# A nanobody against a putative pre-16S rRNA nuclease

The target is a putative pre-16S rRNA nuclease, or possibly one domain of it, from an unclassified member of the Microgenomates group. The binder is a 118-residue nanobody. All structures and binding outcomes here are computed, not measured.

Target sequence: MRVLLGVDFGLKRVGLALARGELAEPWKVVELKKAVGEIARGADREGIEAIVVGLSEGAMARATREFARDINKKVGLPVFFQDETLSSQEMKEKLRQLPLKKRRGAIDHYVAAAVLQDFIDSRSSSRPTGVSHSTLDE

Starting design: QVQLVESGGGLVQPGGSLRLSCVASGFTSSDYLMNWFRQAPGKEREFVAGVFSRSGRTYYADSVKGRFTVSRDDAKNTVYLQMNSLKPEDTGVYYCKRLDFDTYLELWGQGTQVTVSS

Computed backbone of the complex, before any changes:
């Protein structure tokens, strides 16, 4: 089983999640300017072998793709995209049950975990060719 | 003050071997990533191989796995790239790069040319 990192990109903060098996868990939130270094440190210390970046259509798509390319260029680990449009809405609905303080300050790593979990589930259940995921070039 | 210096590039026939060296000087941090990248004419820089400072774990681009090996000599502050079974598509300028995890700074060497005759 590969050790995977899930990433929820934001313009100020980046949410991180980690999976060593079939379960993705929220890990931490880091500042964007520190994110590549923290990802590299995590790859060293946690044995991360691949990175899954949530991608949704809209204003953030270009910045998200640029961030993913920067990770690949600087760290050299494989980077995959996971479509988070539907997952993001479902995660926001689930997170509305959390205390308001937690919702306001700390959902990025939970979003990252949901994205990573969707990626894992789509590959673990059947492992078909031609899956819905995209690579850096898309 | 701080620098990375690559050496060991050259002209080699397909199937041949080269060993690149990257000597680091002036660094004090123990928390870093050393990578090899390459750039073919008209193409973007691409990842080749890396080694993490703390775990010592090495990892490779699929195109070089099984043919290239990264190793370290910490006493000499040197990272090596042993390149075997070279192919014309391995031609390019090879760079070593250090990413410091504490400062988030990257430092690149000047590069060394590797040419595999077609």
């Amino acid at each position: 089983m590969r050790v995977l990192l899930g990433v929820d990109f934001g313009l100020k903060r980046v949410g991180l999640a980690l999976a060593r098996g079939e379960l993705a868990e929220p890990w931490k939130v880091v500042e964007l300017k520190k994110a590549v270094g923290e990802i590299a440190r995590g790859a060293d210390r946690e044995g991360i072998e691949a990175i899954v970046v949530g991608l949704s259509e809209g204003a953030m798509a270009r910045a998200t793709r640029e961030f993913a390319r920067d990770i690949n260029k600087k760290v050299g680990l494989p980077v995959f995209f996971q479509d988070e449009t539907l997952s993001s809405q479902e995660m926001k609905e689930k997170l509305r049950q959390l205390p308001l303080k937690k919702r306001r300050g700390a959902i990025d790593h939970y979003v990252a975990a949901a994205v990573l979990q969707d990626f894992i589930d789509s590959r673990s259940s059947s492992r078909p060719t031609g899956v819905s995921h995209s690579t850096l070039d898309e | 003050q701080v620098q990375l210096v690559e050496s060991g590039g050259g002209l080699v026939q397909p199937g041949g071997s080269l060993r690149l060296s990257c000597v680091a000087s002036g660094f004090t941090s123990s928390d870093y990533l050393m990578n090899w990248f390459r750039q073919a004419p008209g193409k973007e820089r691409e990842f080749v191989a890396g080694v993490f400072s703390r775990s010592g774990r090495t990892y490779y681009a699929d195109s070089v796995k099984g043919r290239f090996t990264v190793s370290r000599d910490d006493a000499k502050n040197t990272v090596y790239l042993q390149m075997n079974s070279l192919k014309p598509e391995d031609t390019g300028v090879y760079y070593c790069k250090r990413l410091d995890f504490d400062t988030y700074l990257e430092l690149w060497g000047q590069g060394t040319q590797v040419t595999v005759s077609s």

Numbering runs sequentially along each chain and follows no antibody scheme. The starting design sits against two target helices and the loop after each. Its binding loops CDR1 and CDR3 meet target Arg41 on the first helix, while CDR2 covers target Ala43, Asp44 and the loop at Gly47 and Ile48. All three CDRs, with framework residues Phe37 and Phe47, also reach target Lys73 to Leu77, where the second helix ends. Each variant is made from the working design, meaning the best so far, and compared with it.

Variant 1. F52G and F101S remove two aromatic rings. In CDR2, Phe52 rests on target Ala43 and Asp44. In CDR3, Phe101 lies against target Ala40 and Arg41, its backbone hydrogen-bonded to the arginine. With these replacements, binding is predicted to weaken greatly. No reliable bound arrangement emerges. Lost packing and added flexibility at position 52 could be responsible, but neither replacement is tested alone.

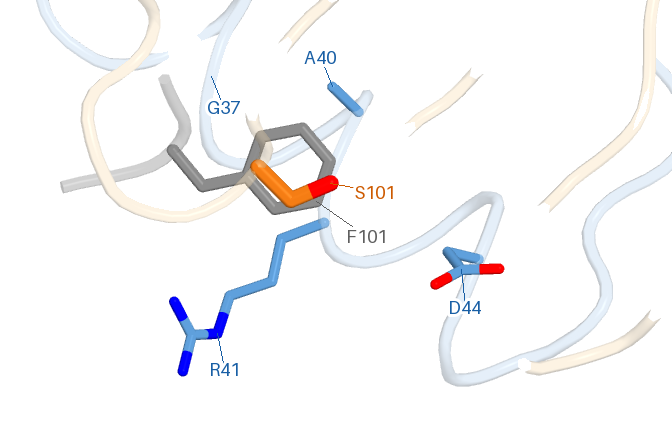
F101S beside target Gly37, Ala40, Arg41 and Asp44, with the old side chain gray, the new one orange and target residues blue. Here and below, any dashes link polar atoms that lie close in one sampled model; the text follows the consensus of the predictions, so the two can differ.

Variant 2. R54T changes CDR2's Arg54, which bonds through its backbone to target Asp44 and lies against the similarly charged Arg45. E106F changes CDR3's Glu106, which touches target Lys74. The predicted direction for binding is sharply downward. The binder cannot be placed with confidence. Any relief from repulsion at position 54 may be outweighed by losing an acidic side chain beside a lysine.

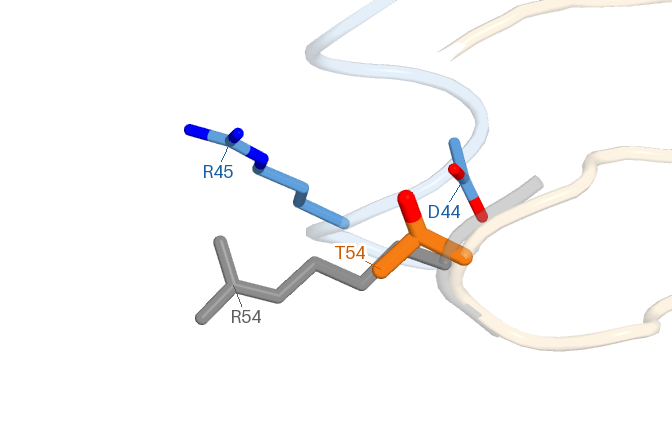
R54T with target Asp44 and Arg45.

Variant 3. S55A removes a CDR2 hydroxyl that hydrogen-bonds to target Asp44, and K97A removes a CDR3 amine that bonds to the backbone of target Lys74. The variant is modelled as strongly affinity-lowering. Its contacts are uncertain, but alanine's methyl group can make neither bond, which offers a plausible explanation.

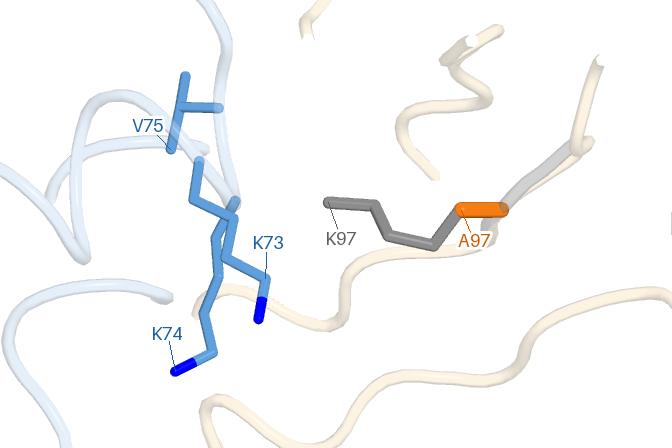
K97A, overlaid on the working design's pose, with target Lys73, Lys74 and Val75.

Variant 4. N35K and S53K introduce two lysines. Asn35 in CDR1 hydrogen-bonds to the backbone of target Lys74, while Ser53 in CDR2 only grazes target Asp44. If both lysines go in, binding is expected to become far weaker. No dependable pose is found. Long, charged side chains may be hard to accommodate where short ones sat, particularly near the target's own lysines.

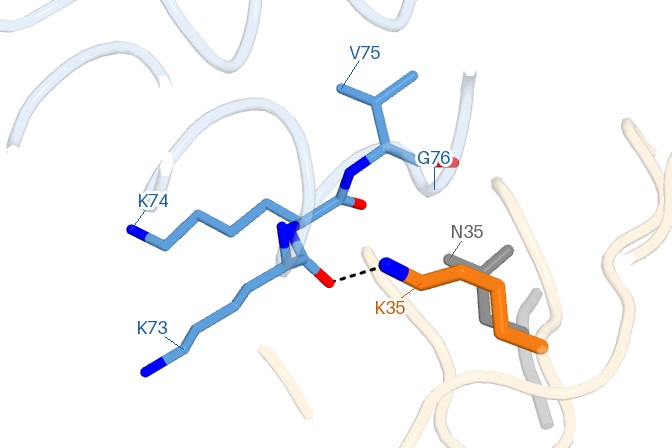
N35K with target Lys73, Lys74, Val75 and Gly76.

Variant 5. R57Y and Y59F in CDR2 accompany F101M, which replaces the ring over target Ala40 and Arg41. Binder Arg57 hydrogen-bonds to the backbone of target Ala43 and Ile48 and touches Gly47. Binder Tyr59 bonds to the backbone of target Val75 and covers Gly76 and Leu77. Computed binding moves steeply downward. Without a trustworthy complex the cause is unclear, though disrupting these bonds to the target backbone is a reasonable suspect.

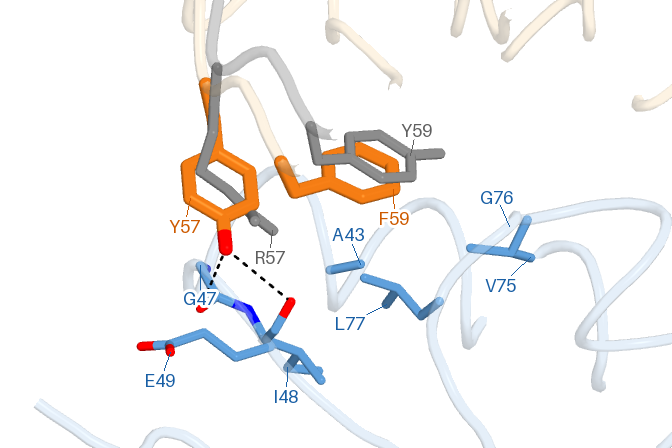
R57Y and Y59F with target Ala43, Gly47, Ile48, Glu49, Val75, Gly76 and Leu77.

Variant 6. S55N enlarges the serine bonded to target Asp44. Y104I replaces a CDR3 tyrosine that lies along target Lys34 and Gly37 and hydrogen-bonds to Glu38. The prediction classes this pair as severely affinity-lowering. The binding geometry is unresolved. Asparagine is still polar, but its longer reach may not suit a bond made by serine's short hydroxyl.

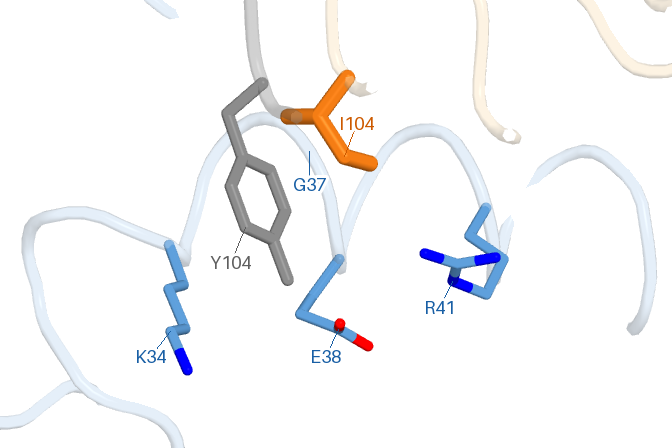
Y104I, overlaid on the working design's pose, with target Lys34, Gly37, Glu38 and Arg41.

Variant 7. L33F enlarges the CDR1 leucine resting on target Val75, and Y59F removes the hydroxyl bonded to that valine's backbone. When both are introduced, predicted binding weakens greatly. There is no convincing docked position to inspect. Crowding at position 33, the missing hydrogen bond, or both could disturb the fit around the valine.

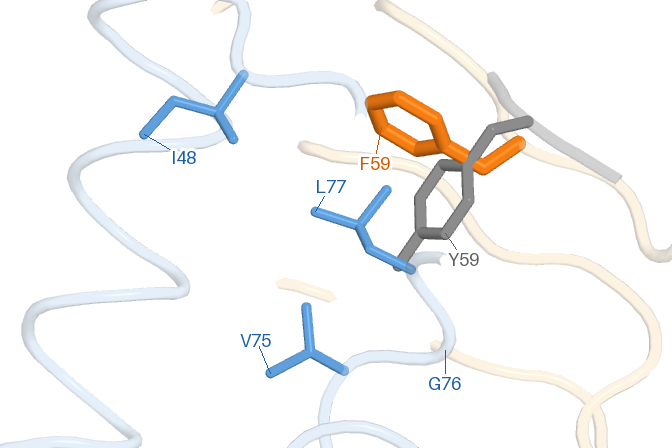
Y59F, overlaid on the working design's pose, with target Ile48, Val75, Gly76 and Leu77.

Variant 8. Y59L replaces the tyrosine over target Val75 to Leu77. L99Q makes CDR3's Leu99 polar, where it brushes target Val36, Ala40 and Lys74. The direction of modelled binding is down, by a wide margin. The binder's placement is uncertain. Leucine cannot make tyrosine's hydrogen bond, and glutamine may pay to shed water in largely nonpolar surroundings.

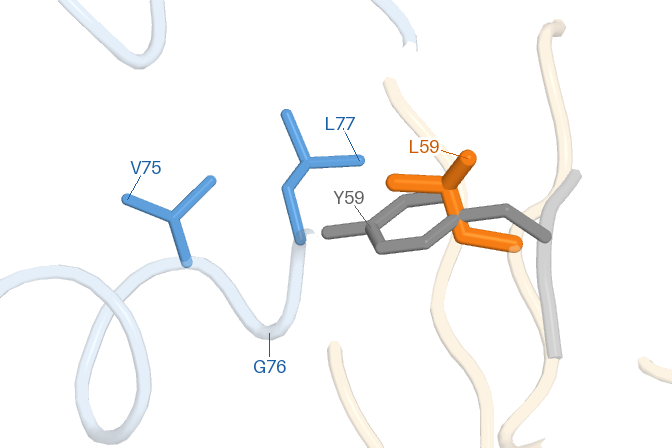
Y59L, overlaid on the working design's pose, with target Val75, Gly76 and Leu77.

Variant 9. L33P puts proline in place of the leucine on target Val75, while L99Y puts a large ring in place of the leucine near target Val36, Ala40 and Lys74. This variant is computed to be strongly affinity-lowering. No clear pose results. Proline restricts the backbone and lacks an amide hydrogen, so it may distort CDR1, and tyrosine may be too bulky.

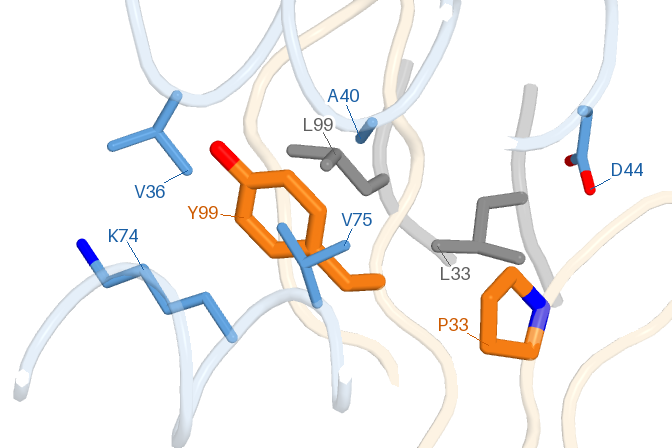
L99Y and L33P with target Val36, Ala40, Asp44, Lys74 and Val75.

Variant 10. R57N and Y59P replace the CDR2 side chains that bond to the target backbone at Ala43, Ile48 and Val75. If the binder takes both, its binding is predicted to fall sharply. New contacts cannot be assigned reliably. Asparagine probably lacks arginine's reach, while proline removes the tyrosine ring and may bend the binder's backbone.

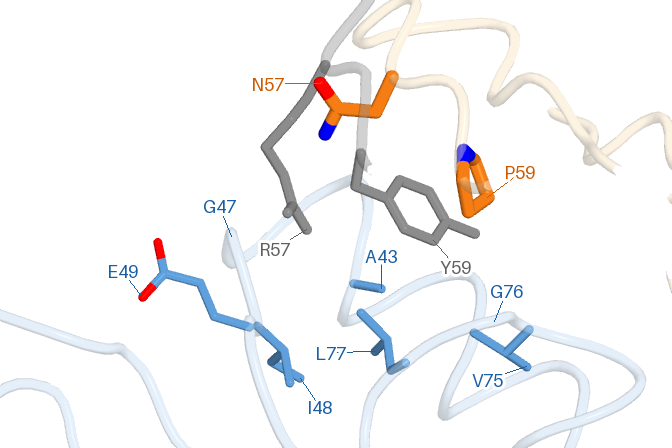
R57N and Y59P with target Ala43, Gly47, Ile48, Glu49, Val75, Gly76 and Leu77.

Variant 11. R57V replaces the arginine reaching target Ala43, Gly47 and Ile48, and F101H puts a more polar ring at the position touching target Ala40 and Arg41. Predicted binding heads far downward. The complex is too uncertain to interpret. Valine's side chain cannot donate hydrogen bonds, which may matter, but histidine's share is unknown.

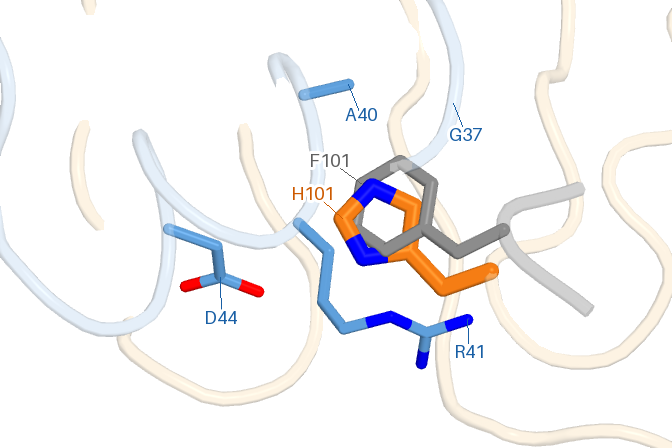
F101H, overlaid on the working design's pose, with target Gly37, Ala40, Arg41 and Asp44.

Variant 12. L33N makes the side chain on target Val75 polar, and R57H shortens the one bonded to target Ala43 and Ile48. The pair is modelled as heavily affinity-lowering. It yields no well-defined binding mode. Asparagine is probably a poor partner for valine, and histidine may not span the distance that arginine does.

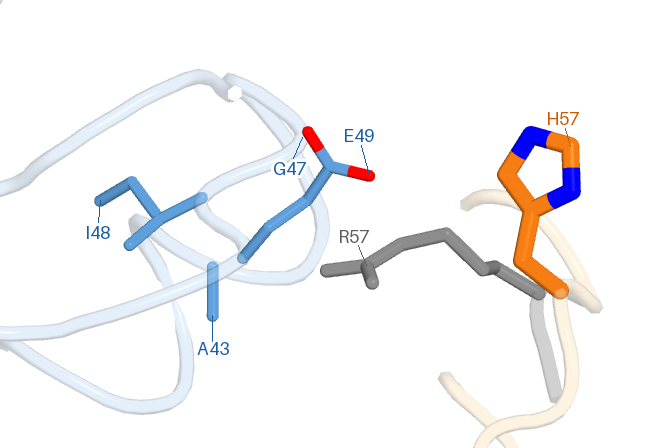
R57H, overlaid on the working design's pose, with target Ala43, Gly47, Ile48 and Glu49.

Variant 13. L33I reshapes the leucine on target Val75, N35S shortens the asparagine bonded to target Lys74, and F101A removes the ring over target Ala40 and Arg41. With all three introduced, binding is predicted to improve, and they enter the working design. Binder Ile33 touches target Ala40 as well as Val75, Ser35 has no steady contact, and Ala101 keeps the backbone bond to target Arg41. Elsewhere, binder Lys97 gains a bond to the backbone of target Lys73, Leu99 settles against target Lys74, and Tyr104 loses its bond to target Glu38. Smaller side chains may let their neighbors seat better, although no single replacement can take the credit.

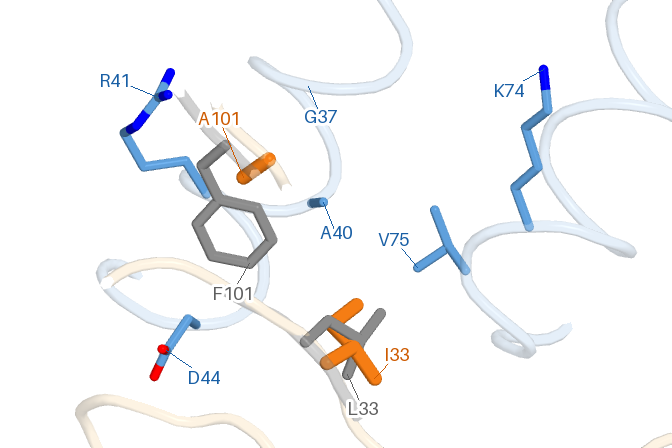
F101A and L33I with target Gly37, Ala40, Arg41, Asp44, Lys74 and Val75.

Variant 14. D31V replaces a CDR1 aspartate that forms salt bridges with target Arg41 and Arg45 but sits near the negative Asp44. Y104T shortens the tyrosine lying on target Lys34 and Gly37. The predicted direction for binding is upward, and both replacements are carried forward. Binder Val31 rests against target Arg41, and Thr104 against target Val36. Binder Arg54 now leans on target Asp44 and no longer has its charge close to Arg45. Relief of these repulsions, with the new packing, may outweigh the lost salt bridges, though the two replacements cannot be judged separately.

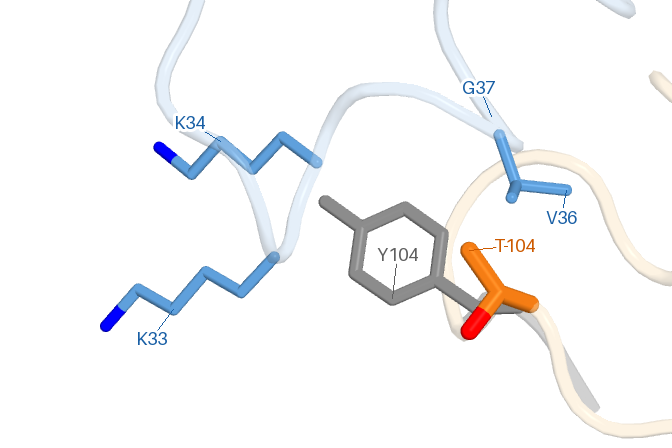
Y104T with target Lys33, Lys34, Val36 and Gly37.

Variant 15. R54H and S55H place adjacent histidines in CDR2. Both old residues hydrogen-bond to target Asp44 through their backbones, with Arg54 adding packing and Ser55 a side-chain bond. The variant is predicted to be strongly affinity-lowering. No credible pose is obtained. Two rings may fit poorly in a turn that closely surrounds the aspartate.

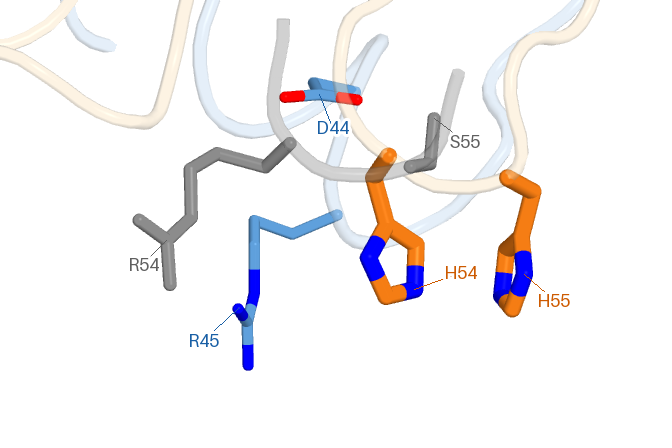
R54H and S55H with target Asp44 and Arg45.

Variant 16. R57K keeps the positive charge of the arginine that bonds to target Ala43 and Ile48 and touches Gly47. Y59L replaces the tyrosine bonded to target Val75 and lying over Gly76 and Leu77. If both are introduced, binding is expected to weaken, so neither is kept. Binder Lys57 retains only the bond to target Ile48. Binder Leu59 still covers target Gly76 and Leu77 but makes no hydrogen bond, and framework Phe47 gains contact with target His133. The lost bonds probably explain the decline, suggesting that charge and packing alone are insufficient here.

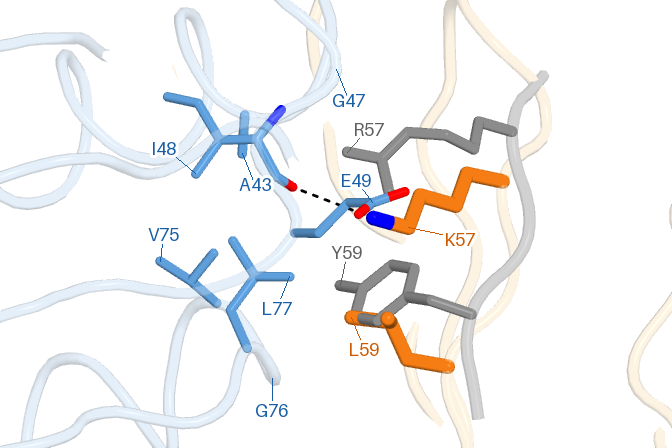
Y59L and R57K with target Ala43, Gly47, Ile48, Glu49, Val75, Gly76 and Leu77.

The best design overall is variant 14, carrying D31V, L33I, N35S, F101A and Y104T. It is predicted to bind far better than the starting design, and its interface is modelled with confidence.

Final design: QVQLVESGGGLVQPGGSLRLSCVASGFTSSVYIMSWFRQAPGKEREFVAGVFSRSGRTYYADSVKGRFTVSRDDAKNTVYLQMNSLKPEDTGVYYCKRLDADTTLELWGQGTQVTVSS

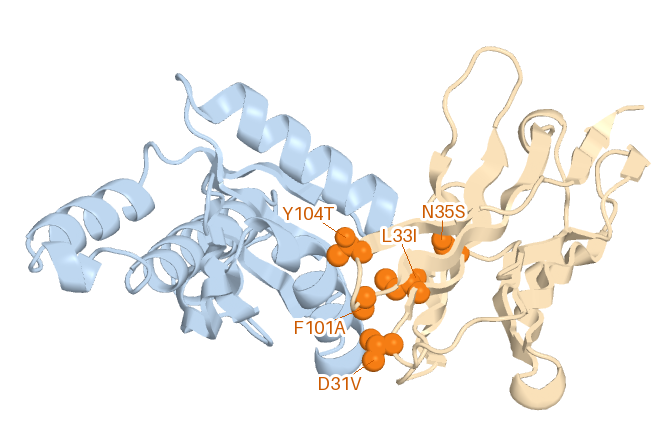
The final complex, with the target pale blue, the binder pale orange and side chains that differ from the start as orange spheres.

Against this target, the predictions favor hydrogen bonds to the backbone at and just beyond the helix ends. Binder Arg57 reaches target Ala43 and Ile48, Tyr59 reaches target Val75, and Lys97 reaches target Lys73 and Lys74. They also favor keeping aromatic Phe52, Arg54 and small, polar Ser55 around target Asp44. Binder Asp102 retains its salt bridge to target Arg41, and Phe47 its contact with target Gly76, though neither position is varied.

Around these anchors, the predictions favor compact side chains on the binder: hydrophobic valine at 31 and isoleucine at 33, serine at 35, alanine at 101 and threonine at 104, with Leu99 and Glu106 left against target Lys74. Neither a salt bridge at 31 nor a ring at 101 or 104 appears essential.

They disfavor variants that replace the anchors, put lysines at 35 and 53, or place a ring, a proline or a polar amide at 33. Because every variant combines replacements, these preferences are firmer for the combinations than for any one position.